A binder for this site on an SRPBCC family protein from Anaeromyxobacter faces a mixed chemical problem. Exposed aromatic and aliphatic side chains offer greasy surface to cover, but charged loops lie alongside them, and burying a charge without a partner is costly. All structures and outcomes here are computed, and none comes from an assay.

Target sequence: MPRRMFPRANGARSERPAEGDPELGSGRSGSPVRVTISTHIDAAAEQVLALYADPARWPTIFPATIVAARVVRAEGGELVVEVQHRREGKVPNRLRQVSPTCLALEESKRRYDATFVSEFIPEPGGMRYTLHGAVRMKGAYRLLSPFLRPVMRAPMRRYAVEPLRAAAEQEASAARRS

Starting binder, 70 residues: EEEEEASFSFDGMIKMMLDRLVKYMKKHKISPKTFIKGLRKLAKDPKNRKEVKEFAKELKKAAKEFYKKQ

In the starting model, the binder's first helix lies along the target's helical residues L144, F147 and V151, while its third helix meets target Y141, R110 and R111. Each round mutates the working design, the best so far, and is judged against it. Mutations come in groups, so blame or credit for any single one is an inference.

Round 1 applies F8Y+F35L+V52T to the working design and is predicted to be about binding-neutral. Binder F8 rests on target F116, Y159 and A160, whereas the tyrosine only grazes target E88. L35 reaches target L143 less well than phenylalanine, and position 52 stays marginal. The pose shifts and hydrogen bonds to E88 vanish, so the contacts do not explain the even result. The starting design stays.

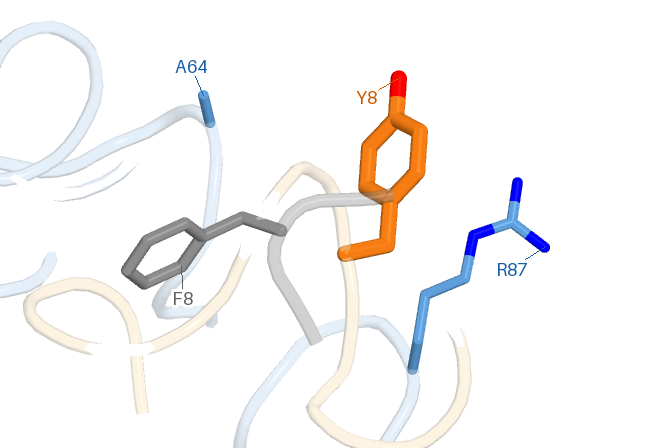
F8Y near target A64 and R87, with the old binder laid onto the new pose; in close-ups the old side chain is gray, the new one orange and target residues blue. Only one of the repeated predictions is pictured each time, with dashes for its possible hydrogen bonds; the text goes by what most predictions agree on, which may be fewer bonds.

Round 2, E3T+S7K+L18Q, has a roughly neutral predicted effect on binding. Binder position 3 has no steady contact either way, K7 gives up serine's contact with target T65, and Q18 still lies against target L144. These positions seem tolerant, but the mutations are not kept.

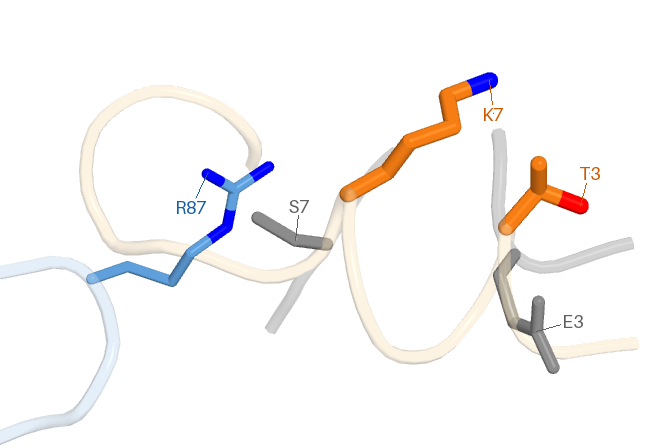
S7K and E3T near target R87, with the old binder laid onto the new pose.

Carrying E5F+F8Y+M16V+F55W in round 3, the binder is expected to attach far less firmly. Binder F55 sits against target A140, Y141, L143 and L144. Tryptophan adds a hydrogen bond to the A140 backbone but loses L143, and binder D11 loses its salt bridge to target R111. Y8 moves to target P155, V16 keeps target V151, and F5 finds no steady partner. Since F8Y was tolerated in round 1, the larger ring at 55 is a plausible suspect.

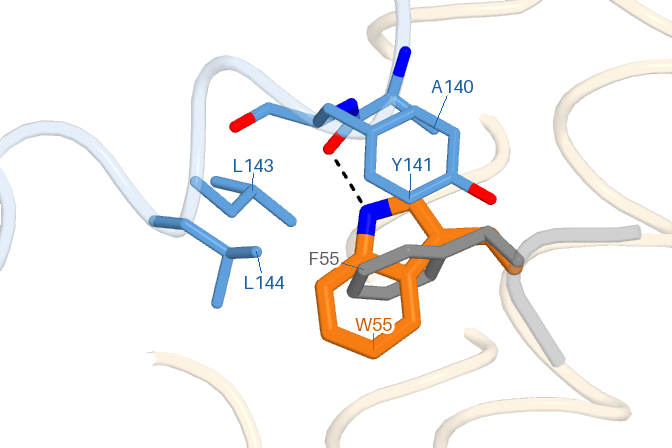
F55W with target A140, Y141, L143 and L144.

Applied in round 4, E1M+M13I+M17A is predicted to favor binding and gives a new working design. Binder M17 spreads across target M137, L144, F147, L148 and V151, while alanine touches only L144 and F147. I13 keeps target M152 and trades V151 for P155, and M1 makes no steady contact. Binder I14 now reaches M137, though it leaves target Y141. More compact side chains may let the helix seat better, even with less reach.

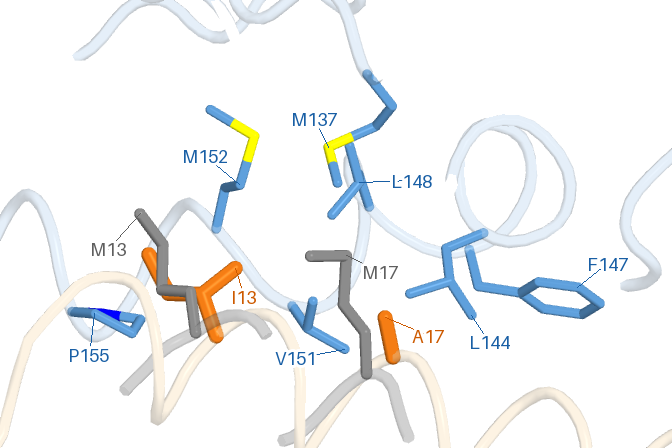
M17A and M13I with target M137, L144, F147, L148, V151, M152 and P155.

For round 5, E5K+I14E+E54P, the predicted effect is unfavorable. Binder I14 packs against target R111 and M137. Glutamate pairs with R111 and touches Y141 but leaves M137, and binder D11 loses its own bridge to R111 as the pose shifts. Proline removes the salt bridge from binder E54 to target R110 and tends to disrupt helices, while K5 approaches the like charge of target R87. The new salt bridge apparently cannot repay these costs.

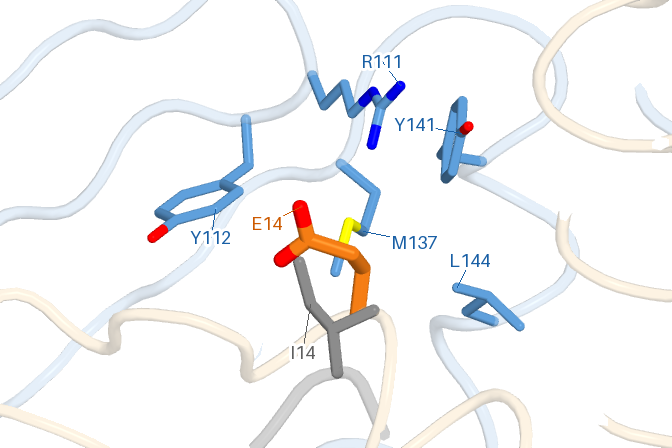
I14E with target R111, Y112, M137, Y141 and L144.

With F8W+Y24I+E51R+F55L in round 6, the binder is expected to hold far less firmly. It cannot be placed reliably, so only the old contacts are informative. Binder F8 covered target P155 and Y159, Y24 met target F147, E51 hydrogen-bonded to the backbone of target G139 and A140, and F55 covered the patch around target Y141. All are disturbed together, leaving the cause open.

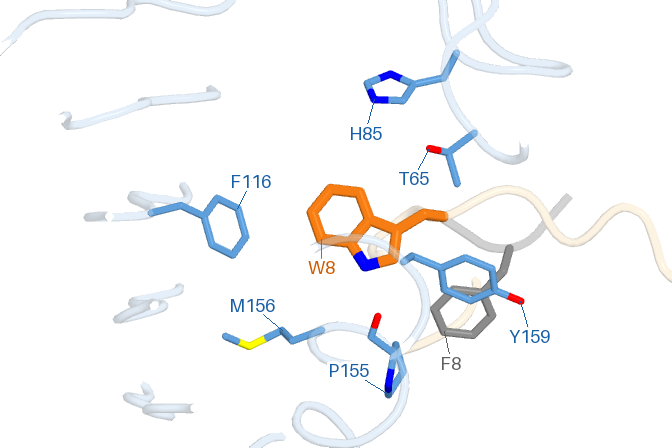
F8W with target T65, H85, F116, P155, M156 and Y159.

In round 7, F10Y+D11E+R20F is predicted to disfavor binding strongly. Binder F10 touches target Y112 and V135. Tyrosine extends to A114, F116 and M152 and hydrogen-bonds to the A134 backbone. E11 adds a salt bridge to target K109 while remaining near the like charge of E88, and F20 loses target P150. These mostly richer contacts do not explain the loss, although placing a hydroxyl in greasy surroundings may be costly.

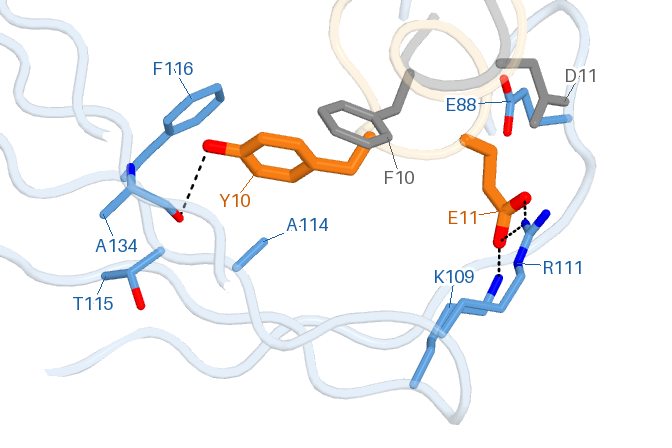
F10Y and D11E with target E88, K109, R111, A114, T115, F116 and A134.

Round 8 brings I13V+M16N+E51S, with a favorable predicted effect, and becomes the working design. V13 only brushes target L148, V151 and M152, where isoleucine pressed on M152 and P155. N16 keeps V151 but releases P155. S51 retains the hydrogen bond to the target A140 backbone while giving up the one to G139. The contacts alone do not explain the gain, but serine may serve that backbone without the cost of stripping water from a carboxylate.

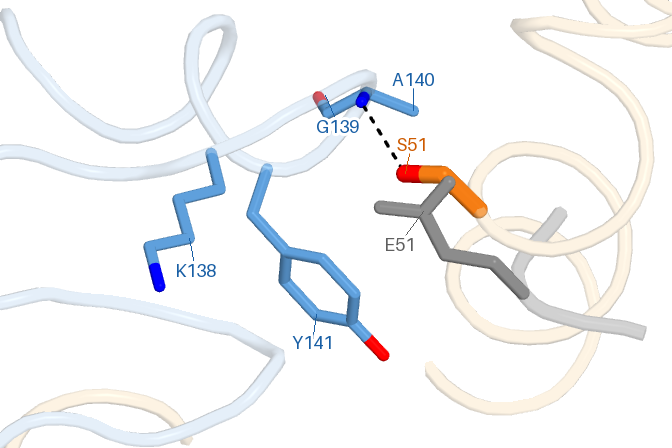
E51S with target K138, G139, A140 and Y141.

Carrying F10M+H28Q+N48A+E58D in round 9, the binder is expected to attach more firmly, and these mutations are carried forward. M10 keeps target Y112 and V135 and adds E107 and A114. A flexible, nonpolar chain may follow this strand surface better than the rigid rings of phenylalanine or tyrosine. D58 preserves glutamate's salt bridge to target R111 and hydrogen bond to Y141 with a shorter chain. Q28 and A48 have no steady target contact.

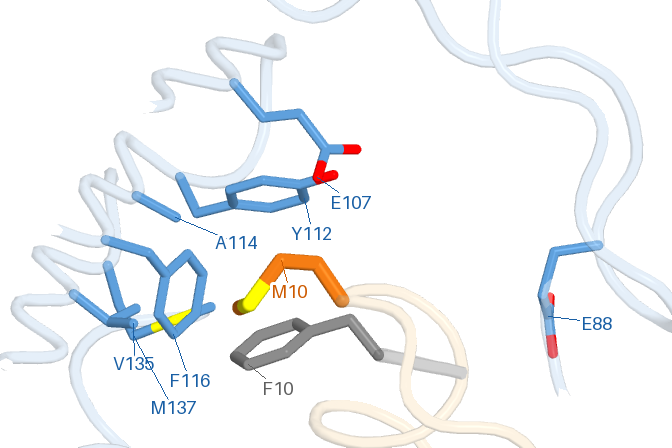
F10M with target E88, E107, Y112, A114, F116, V135 and M137.

Applied in round 10, G12R+I14Y+E54Y is predicted to disfavor binding heavily. Binder I14 now nestles among target R111, Y112, M137 and Y141, and tyrosine exchanges Y112 for L144. Binder V13 and A17 lose their packing, as though the ring props the helix away. R12 puts a positive charge against target R87, where glycine had none, and Y54 forfeits the salt bridge to target R110.

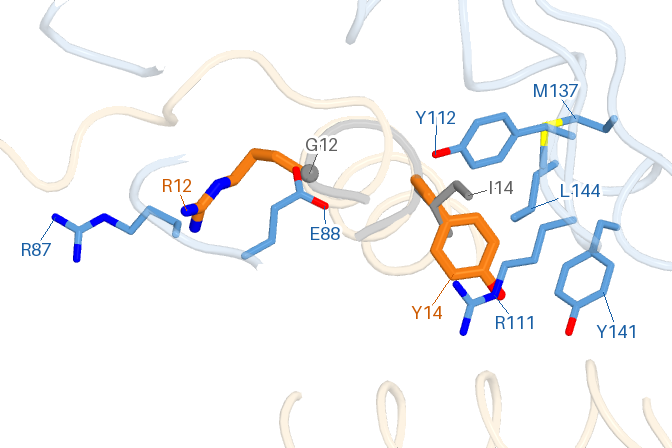
I14Y and G12R with target R87, E88, R111, Y112, M137, Y141 and L144.

Round 11, E3H+V13A+L39F+F55Q, has a strongly unfavorable predicted effect. Q55 hydrogen-bonds to the backbone of target R110 and A140 and still touches Y141, but abandons L143 and L144. A13 barely reaches target M152, F39 keeps leucine's contact with L143, and H3 stays free. The pose shifts. Polar bonds seem a poor substitute for covering those target leucines.

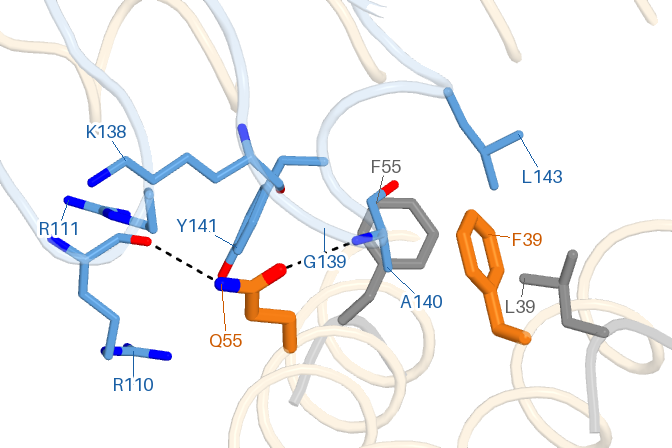
F55Q and L39F with target R110, R111, K138, G139, A140, Y141 and L143.

Bearing D11W+E54V+F55T in round 12, the binder is expected to attach much less firmly. No dependable pose emerges. The mutations remove the acids that paired with target R111 and R110, along with the ring that covered target Y141, L143 and L144. Losing both kinds of anchor is a likely cause, and valine and threonine also suit helices poorly.

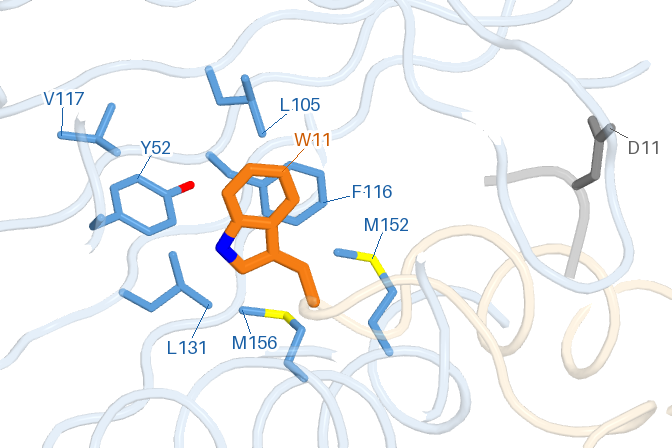
D11W with target Y52, L105, F116, V117, L131, M152 and M156, with the variant laid onto the earlier design's pose.

Round 13 applies S7L+G12H+I14Y, which is predicted to disfavor binding sharply. Y14 loses target Y112 and M137 and gains L144, while binder D11 loses its bridge to target R111. L7 leaves target T65, and H12 only skims target R87. Tyrosine at 14 now accompanies a large loss even with binder E54 intact, suggesting it is too bulky, though glycine 12 is replaced both times too.

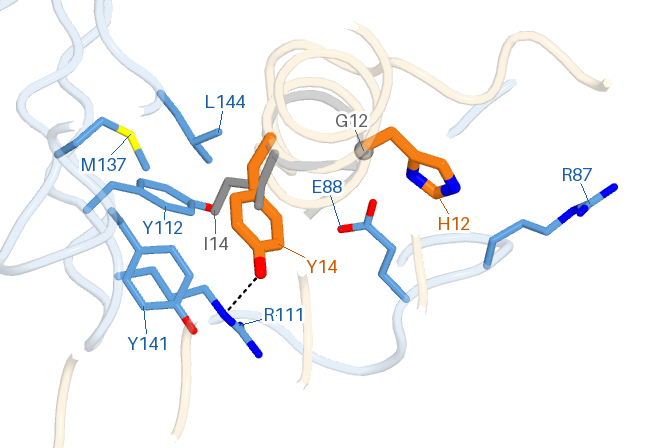
I14Y and G12H with target R87, E88, R111, Y112, M137, Y141 and L144.

For round 14, R20M+L21F+Y24E, the predicted effect is about neutral, and the working design stands. Like the arginine before it, M20 lies on target F147, P150 and V151. F21 keeps target L144 and F147, and E24 still touches F147. This stretch of the binder seems to need only enough side-chain carbon to rest on the target helix.

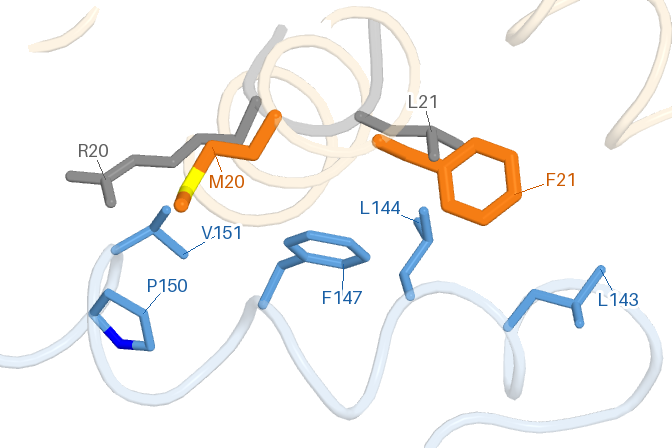
R20M and L21F with target L143, L144, F147, P150 and V151.

Carrying E5V+S7D+E54D in round 15, the binder is expected to attach with about equal firmness, so nothing is adopted. D54 keeps the salt bridge to target R110 and the backbone hydrogen bond to Y141, suggesting that charge matters more here than length. V5 grazes target Y159, and D7 leaves target T65 for faint contact around F116, Y159 and A160.

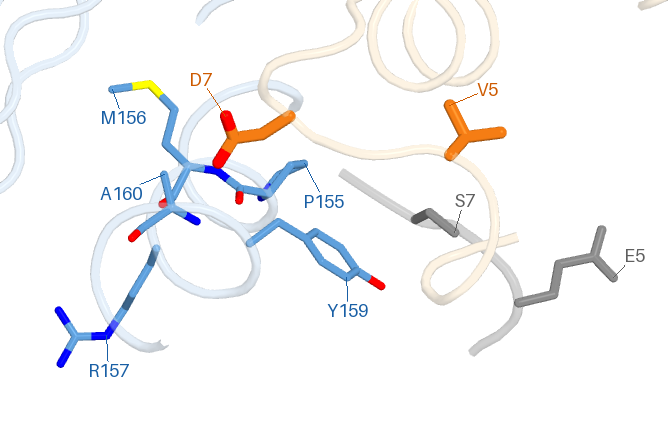
S7D and E5V near target P155, M156, R157, Y159 and A160, with the old binder laid onto the new pose.

Applied in round 16, D11P+L39R+F55D is predicted to disfavor binding strongly. The binder again has no reliable placement. Proline removes the acid that paired with target R111, and charged side chains replace binder L39 and F55, both of which covered target L143. Charges would be expensive to bury against that greasy patch.

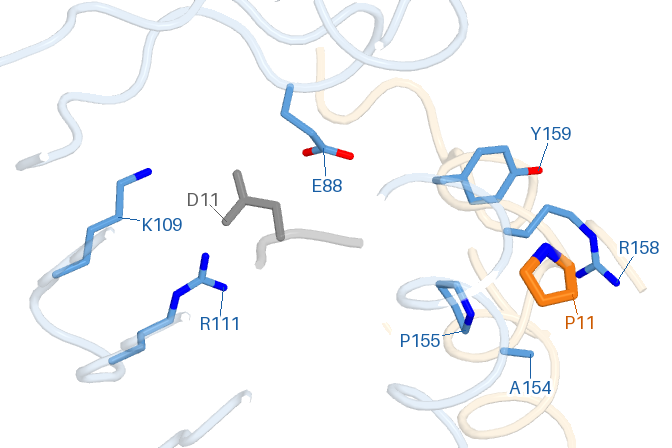
D11P with target E88, K109, R111, A154, P155, R158 and Y159, with the variant laid onto the earlier design's pose.

Round 17, E5D+F35S+F55L, has a strongly unfavorable predicted effect. L55 retains target A140 and Y141 but no longer reaches L143 or L144. S35 also lets go of L143, as does the unchanged binder L39, while D5 picks up target R87. Leucine is hydrophobic but apparently too small here, although the loss at position 35 may share the blame.

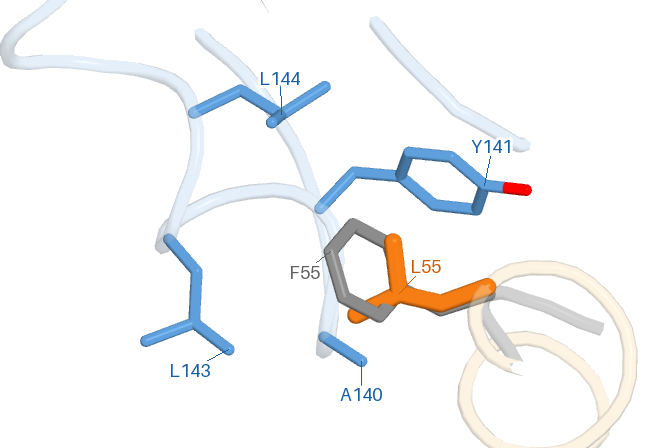
F55L with target A140, Y141, L143 and L144.

The best design is the one from round 9, which combines the mutations of rounds 4, 8 and 9. It is predicted to bind far better than the start, with a confidently modelled interface.

Final binder: MEEEEASFSMDGVIKNALDRLVKYMKKQKISPKTFIKGLRKLAKDPKARKSVKEFAKDLKKAAKEFYKKQ

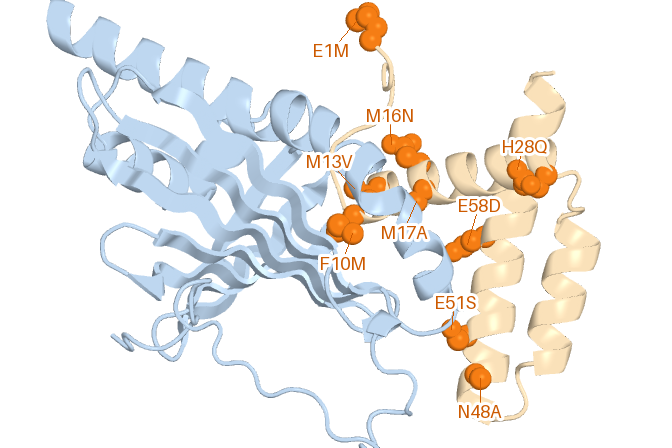
The whole final complex, with the target pale blue, the binder pale orange and side chains that differ from the start as orange spheres.

Against this target, the predictions favor a well-fitted hydrophobic core bordered by acids. Binder F55 covers target A140, Y141, L143 and L144, helped at L143 by binder F35 and L39. Every group that replaces F55 fares far worse, although none isolates it. Along the first helix, the favored binder residues are flexible M10 against the target strands, compact I14 beside target M137 and Y141, and small V13 and A17 against the target helices. Binder positions 18, 20, 21 and 24 appear more forgiving.

At the border, the predictions favor binder D11 and D58 facing target R111, either acid at 54 facing target R110, and serine at 51 meeting the target A140 backbone. They argue against tyrosine at binder 10 or 14, a charge at 14, polar or resized side chains at 55, losing the acids at 11 and 54, and positive charges beside target R87. Extra contacts alone are no guarantee of better predicted binding.